The target was the Mor transcription activator domain-containing protein from Comamonas.

Target sequence: MTKEKRQQLADAAILVLVEQFGHSVAKHLVNALGRPEVVAAFPRVLATQHAQQLHAEGLSPRDASYRIAELTGMSVRNARRYADAAGQAEST

Starting nanobody, numbered sequentially along its chain: QVQLQESGGGLVQAGGSLRLSCAGSGRTFDIVVMAWFRQAPGKEREFVSSISTENGHQVYRDSVKGRFTIARDNAANAVYLQMNSLKPEDTAVYYCAAFDFAAAKLYWGQGTQVTVSS

Structure prediction before any mutation:
């Protein structure tokens, strides 16, 4: 199985966990796995999903970046990248 | 299709101990995490502890660290929760859970009541 395929499966599994069980339960389960690639992917996948939700709710990228940072533990600067990307995905 | 059966709950005085057991049956080969959750009356279900079936990595909620110990019997597809120094705040229905990562599926047991009296 290729690295890209493994990552796509991890991303899909994380999304299902978050959607079915919420962020807290999903975080505990992901940490319990102890699989480095899944643990590392969790904040990225969560930030992407949350940014899309906040954009759909009408939050500015600035306001969304603070909410994403609070949820994921990443820096506000890093979270801004996700908030900006959610807006640009709509332009296509 | 995984079935989970908890046992070992009951009534115990504060400071006492209980050992919960959870036996898994069915298609357990793909289960990568087994976990305990609990739900007290009027509260949301909360994570207690988990163990990876692949590498034995253990996670605990902060409030039970040092008092609770999770262990797994790999041969029996069973997980145990040793609960020491029990407090009334630990009173809840305890649920066993098993996670199939590839299917992104979480299976639940029926629950076992733990009641800690002062």
């Amino acid at each position: 199985m290729t690295k890209e395929k493994r990552q796509q499966l991890a991303d899909a599994a994380i999304l299902v966990l978050v959607e079915q069980f919420g962020h807290s339960v999903a975080k505990h389960l992901v940490n319990a796995l102890g699989r480095p690639e899944v643990v590392a992917a969790f904040p990225r996948v969560l930030a992407t999903q949350h940014a899309q939700q906040l954009h759909a709710e009408g939050l500015s990228p600035r306001d969304a970046s603070y909410r994403i940072a609070e949820l994921t533990g990443m820096s506000v600067r890093n979270a801004r990248r996700y908030a900006d990307a959610a807006g640009q995905a709509e332009s296509t | 299709q995984v079935q989970l059966q908890e046992s070992g709950g009951g009534l115990v005085q504060a400071g006492g101990s209980l050992r919960l057991s959870c036996a898994g049956s069915g298609r357990t080969f793909d289960i990568v995490v087994m976990a305990w959750f609990r739900q007290a009356p009027g509260k949301e279900r909360e994570f207690v502890s988990s163990i990876s079936t692949e590498n034995g990595h253990q996670v605990y909620r902060d409030s039970v660290k040092g008092r609770f110990t999770i262990a797994r019997d790999n041969a029996a597809n069973a997980v145990y929760l040793q609960m020491n120094s029990l407090k009334p705040e630990d009173t809840a229905v305890y649920y066993c859970a098993a996670f199939d990562f590839a299917a992104a599926k979480l299976y639940w047991g029926q629950g076992t009541q733990v009641t800690v009296s002062s």

All structures, and the effect of every swap, were inferred from computational predictions rather than measured.

## Variant 1: V33I/A104P

The double swap V33I/A104P ranked better than the starting nanobody and became the baseline. In CDR1, the longer Ile33 kept target Leu33 and exchanged Ala32 for Leu29. In CDR3, Pro104 added the target's helical Ala12 to its contacts with Ala13 and Val16. Framework Phe37 and Phe47 also reached target Phe21 and Val25, respectively, although binder Leu106 left Leu29. Fuller nonpolar packing probably helped, but neither swap was tested alone.

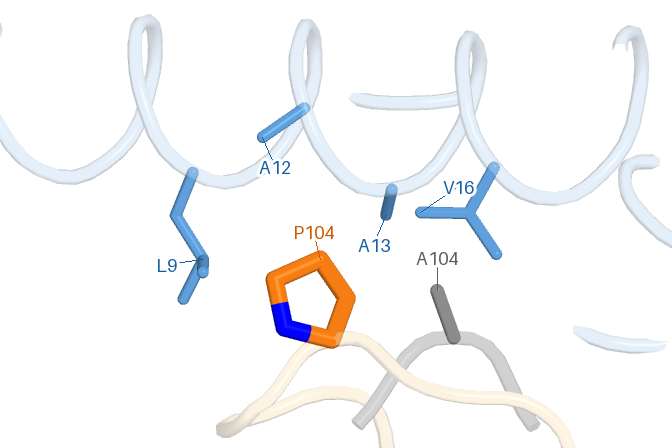
A104P is shown with the old side chain in gray, the new one in orange, and target Leu9, Ala12, Ala13 and Val16 in blue. Each close-up shows one of several predicted models, with close polar atoms joined by dashes; the description keeps to bonds found in a majority of the models.

## Variant 2: F101L

F101L was predicted to diminish binding sharply. In CDR3, Phe101 had lain against target Leu9, Ala13, Leu33, Arg35 and Val38, whereas leucine retained only Arg35. Hydrophobicity alone seemed insufficient at a site that a broad, flat ring had spanned.

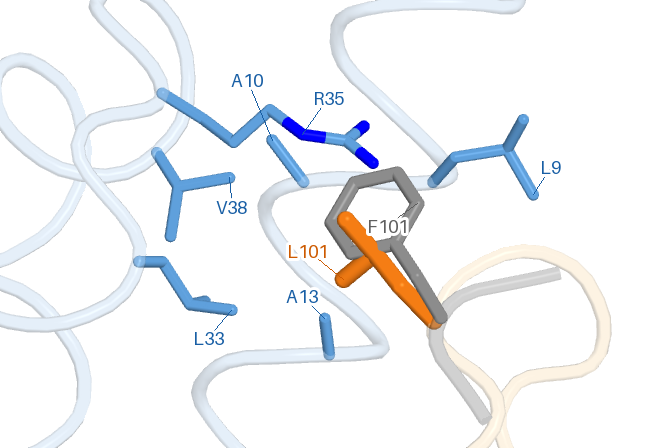
F101L is shown among target Leu9, Ala13, Leu33, Arg35 and Val38.

## Variant 3: F99P

With F99P, the modelled interface deteriorated severely. The CDR3 residue Phe99 had covered Ala13, Val16 and Leu17 on a target helix, and the variant could not be placed with confidence. Proline removed a large nonpolar surface and may also have distorted the loop backbone.

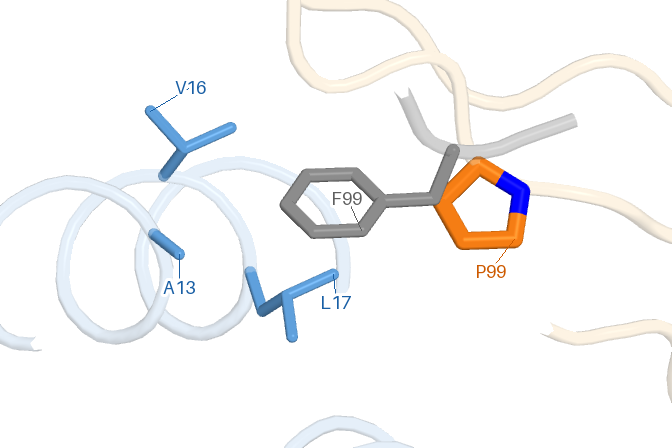
F99P is shown beside target Ala13, Val16 and Leu17.

## Variant 4: H57K/L106Q

H57K/L106Q ranked far worse than the baseline. His57 in CDR2 had rested on target Ala32, and Leu106 in CDR3 on target Gln20 and Phe21. No reliable binding orientation emerged afterwards. Flexible polar side chains may have suited these packing roles poorly, though their separate effects were unknown.

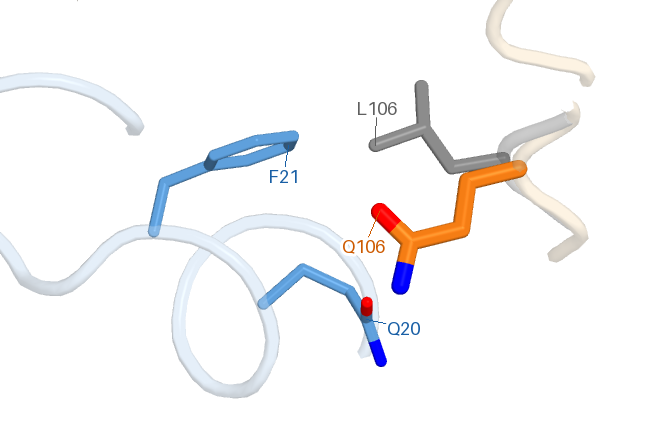
L106Q, overlaid on the baseline pose, is shown with target Gln20 and Phe21.

## Variant 5: E54D/P104F

Together, E54D/P104F were predicted to diminish binding greatly. Glu54 in CDR2 had formed a salt bridge with target Arg35, while binder Pro104 had fitted against Ala12, Ala13 and Val16. The variant's placement was uncertain. Aspartate kept the charge with less reach, and phenylalanine may have been too bulky so near the helix; either could have contributed.

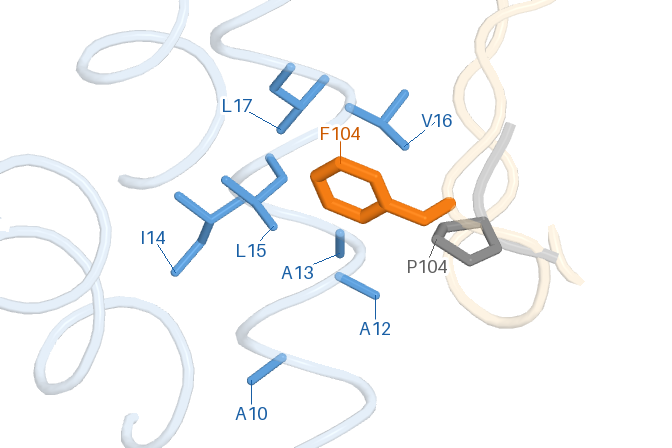
P104F, superimposed on the baseline pose, is shown near target Ala12, Ala13 and Val16.

## Variant 6: F101I

The single swap F101I ranked worse. Like leucine, isoleucine held only target Arg35, giving up Leu9, Ala13, Leu33 and Val38, and binder Leu106 also lost target Phe21. This again suggested a need for the ring, although the contacts did not explain why isoleucine cost less than leucine.

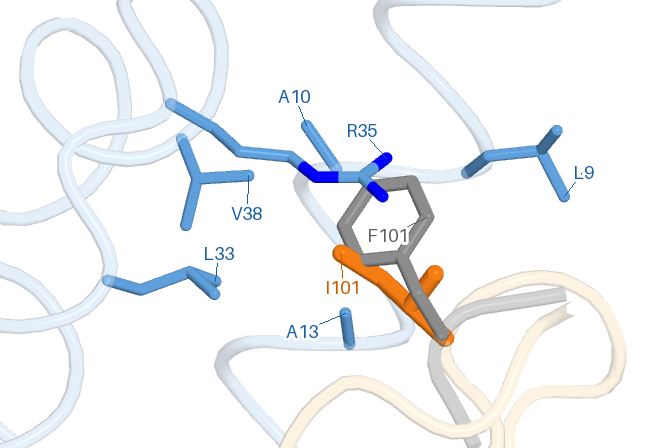
F101I is shown with target Leu9, Ala13, Leu33, Arg35 and Val38.

## Variant 7: F99R

F99R made the modelled interface deteriorate drastically. Where binder Phe99 had met target Ala13, Val16 and Leu17, arginine yielded no dependable arrangement. Burying a charge is costly without a polar partner, which these target side chains were unlikely to provide.

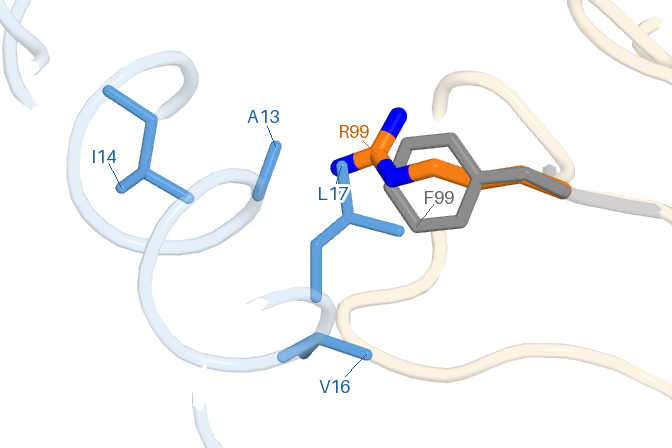
F99R, laid onto the baseline pose, is shown beside target Ala13, Val16 and Leu17.

## Variant 8: F99E/L106N

The pair F99E/L106N ranked far worse. The target's Ala13, Val16 and Leu17 had been covered by binder Phe99, and its Gln20 and Phe21 by Leu106. With both positions polar, no convincing complex formed. The loss of hydrophobic cover was a plausible cause, but could not be apportioned between the swaps.

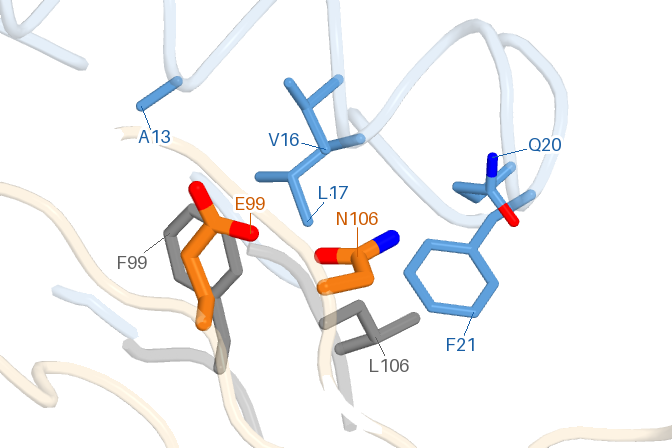
F99E/L106N is shown with target Ala13, Val16, Leu17, Gln20 and Phe21.

## Variant 9: E54W/A102V

E54W/A102V was predicted to diminish binding substantially. In place of the salt bridge to target Arg35, Trp54 merely grazed Leu33 and Arg35. Binder Val102, like the alanine before it, hardly reached target Leu9. Both swaps added bulk without useful packing, although the contacts did not establish why the penalty was so large.

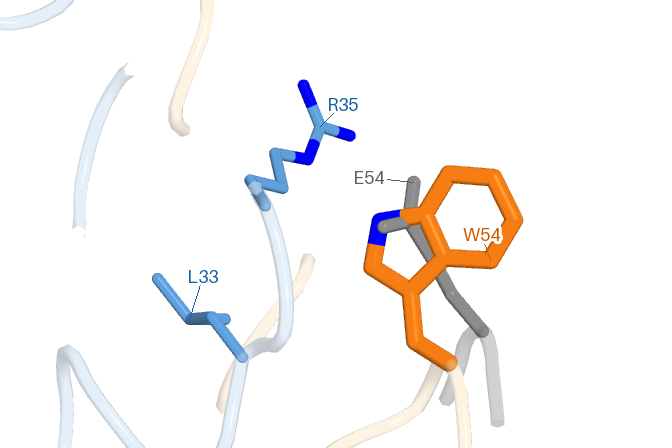
E54W is shown next to target Leu33 and Arg35.

## Variant 10: E54R/F101Y

With E54R/F101Y the modelled interface improved, and both swaps entered the baseline. Arg54 gave up the salt bridge to target Arg35 but lay against the loop residue Gly34 and hydrogen-bonded to its backbone. Tyr101 kept target Leu9, Ala13, Arg35 and Val38, losing Leu33. Glycine's accessible backbone probably suited a long hydrogen-bond donor, and tyrosine preserved the aromatic ring, but the gain belonged to the pair.

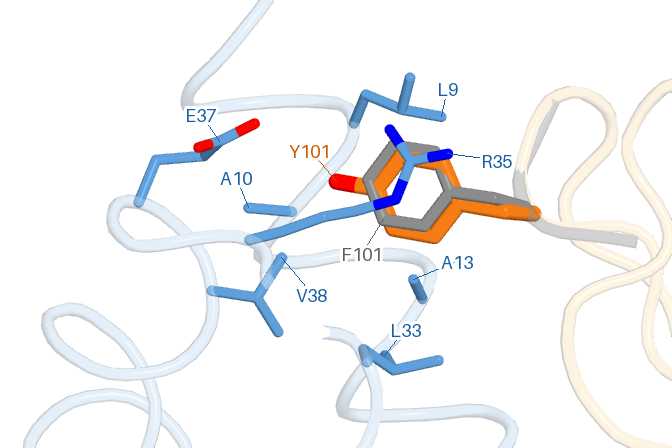
F101Y is shown among target Leu9, Ala13, Leu33, Arg35, Glu37 and Val38.

## Variant 11: V32I/F99L

V32I/F99L ranked worse than the new baseline. In CDR1, Ile32 touched target Leu33 just as valine had. Leu99 retained target Leu17 but no longer reached Ala13 or Val16. Reduced coverage of the helix was the likelier explanation, though an effect of Ile32 could not be excluded.

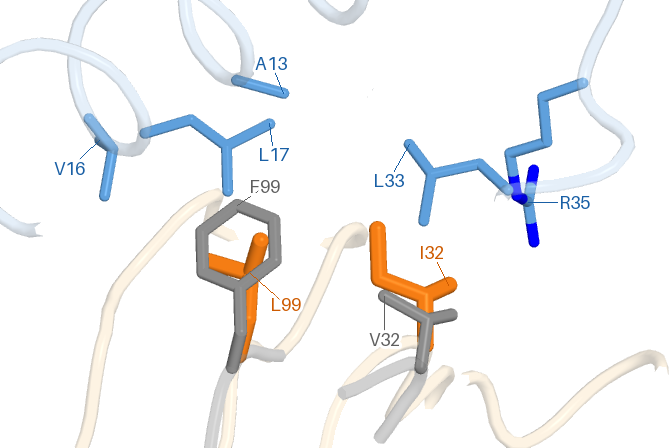
V32I/F99L is shown with target Ala13, Val16, Leu17 and Leu33.

## Variant 12: S52A

S52A was predicted to boost binding and was carried forward. Ser52 in CDR2 had hydrogen-bonded to the backbone of target Ala32, which alanine only brushed. Binder Arg54 moved its hydrogen bond from Gly34 to that same Ala32 backbone and gained packing against Leu33. Removing the hydroxyl may thus have let a neighbour settle more favorably.

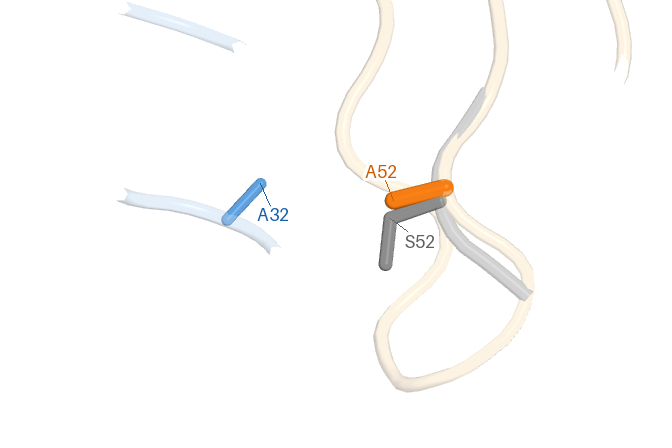
S52A is shown beside target Ala32.

## Variant 13: V59Y/A102W

V59Y/A102W ranked about level with the baseline and was not adopted. The larger side chains turned marginal contacts into packing, Tyr59 with target Val25 and His28, and Trp102 with target Leu9. Binder Asn55 gained a hydrogen bond to the Ala32 backbone, and Pro104 a contact with Val16. However, binder Asp30 lost a salt bridge to target Arg35, and Arg54 lost its bonds to the Ala32 and Leu33 backbone. Gains and losses apparently cancelled.

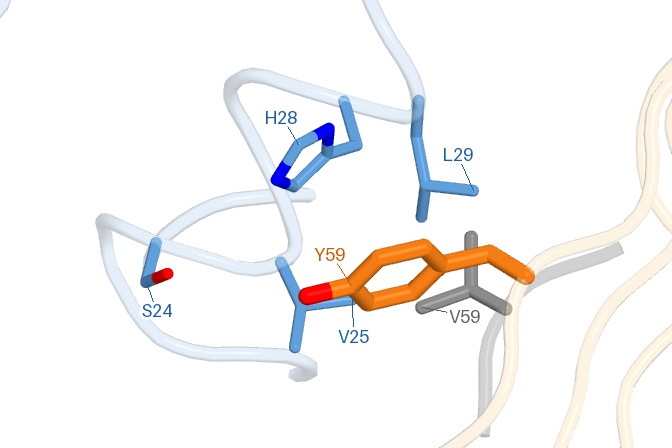
V59Y is shown with target Ser24, Val25, His28 and Leu29.

## Variant 14: I33R/A102M

The modelled interface deteriorated greatly with I33R/A102M. Ile33 had nestled against target Leu29 and Leu33, whereas arginine met only Ala32. Met102 went beyond alanine's glancing contact to engage target Met1 and Leu9, and Pro104 gained Val16. Binder Asp30, Val32 and Arg54 lost interactions with target Arg35, Leu33 and Ala32, respectively. A charge beside the leucines may have unsettled this region, although it was not tested separately.

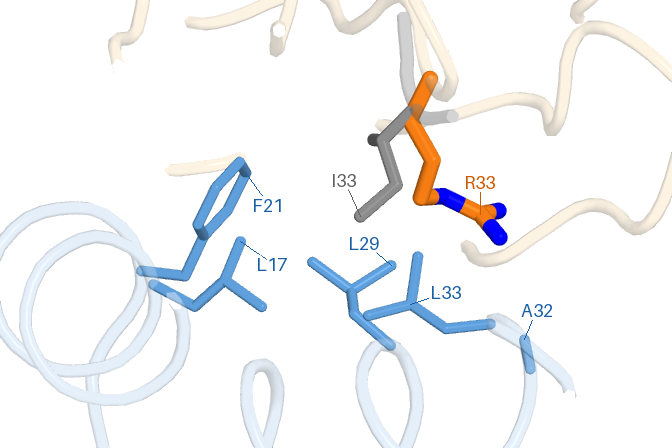
I33R is shown among target Leu17, Phe21, Leu29, Ala32 and Leu33.

## Variant 15: F99L/Y101K

F99L/Y101K ranked far worse. Phe99 had covered target Ala13, Val16 and Leu17, and Tyr101 had spanned Leu9, Ala13, Arg35 and Val38; without either ring, the nanobody could not be reliably positioned. Leu99 had accompanied a milder decline in variant 11, so lysine near nonpolar residues and the positive Arg35 probably added to the damage.

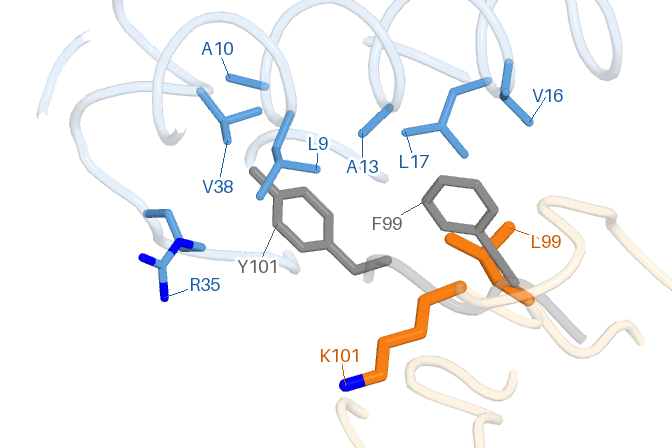
F99L/Y101K is shown with target Leu9, Ala13, Val16, Leu17, Arg35 and Val38.

## Variant 16: A52T/R54K

A52T/R54K left predicted binding essentially unchanged, and the baseline stood. Lys54 made no persistent contact, forfeiting arginine's hydrogen bonds and packing along target Ala32 to Gly34. Thr52, however, pressed against Ala32 and Leu33 where alanine had scarcely reached, and binder Asn55 bonded to the Ala32 backbone. CDR2 appeared able to hold this stretch in more than one way.

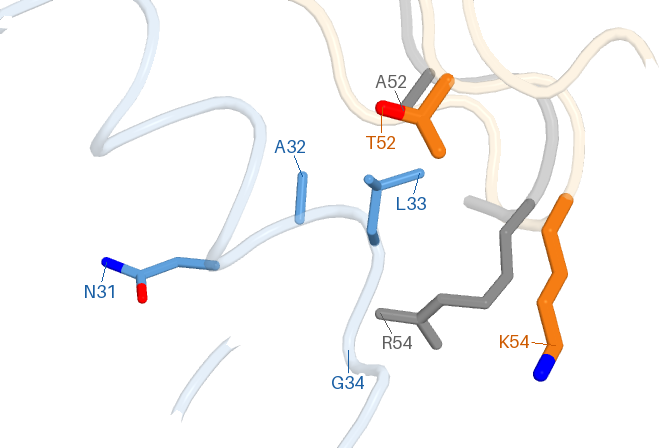
A52T/R54K is shown beside target Asn31, Ala32, Leu33 and Gly34.

## Variant 17: R54E/Y101F

The reversion R54E/Y101F was predicted to diminish binding. Glu54 recovered the salt bridge to target Arg35 but surrendered arginine's contacts along Ala32 to Gly34, while binder Asn55 gained a bond to the Ala32 backbone. Phe101 touched the same target residues as tyrosine. The result agreed with variant 10 and pointed toward position 54, without ruling out a role for the tyrosine hydroxyl.

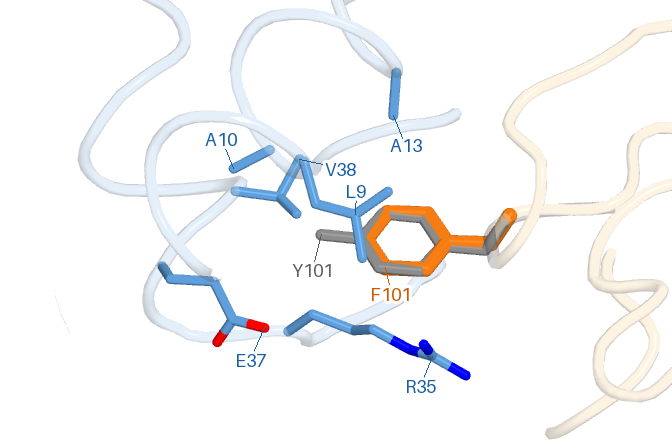
Y101F is shown with target Leu9, Ala13, Arg35, Glu37 and Val38.

## The final design

The best design was variant 12, carrying V33I/S52A/E54R/F101Y/A104P. It ranked far better than the start, and its interface was predicted with confidence.

Final sequence: QVQLQESGGGLVQAGGSLRLSCAGSGRTFDIVIMAWFRQAPGKEREFVSSIATRNGHQVYRDSVKGRFTIARDNAANAVYLQMNSLKPEDTAVYYCAAFDYAAPKLYWGQGTQVTVSS

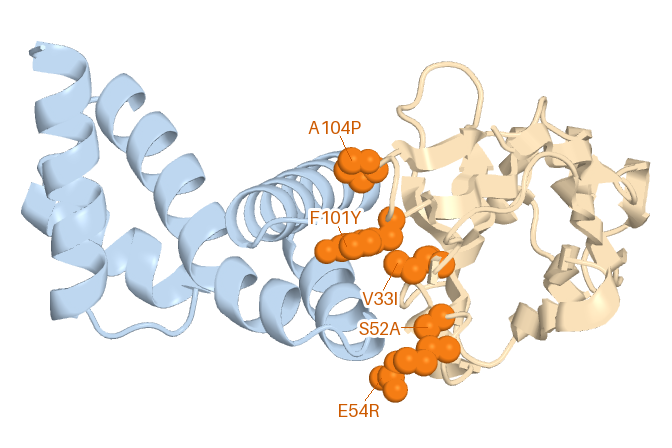
The final complex is shown with the target in pale blue, the binder in pale orange, and side chains that differ from the start as orange spheres.

The predictions favored a largely hydrophobic binder face against the target's helices. Its centre was aromatic, with Phe99 over target Ala13, Val16 and Leu17, and Tyr101 across Leu9, Ala13, Arg35 and Val38. Around these, the compact Pro104 met target Leu9, Ala12 and Ala13, Val32 and Ile33 together covered Leu29 and Leu33, and Leu106 joined framework Phe37 and Phe47 around target Phe21.

Near the target's loop, the favored arrangement paired a small Ala52 with Arg54 bonded to the target backbone, while binder Asp30 supplied the salt bridge to Arg35. Thr52 with Lys54 served about equally well. The predictions argued against replacing the rings at 99 and 101 with aliphatic or charged residues. Less directly, since the evidence came from paired swaps, they disfavored charge at 33, polar residues at 106, and bulky aromatics at 54 and 104. Enlarging 59 and 102 together added packing but brought no net predicted benefit.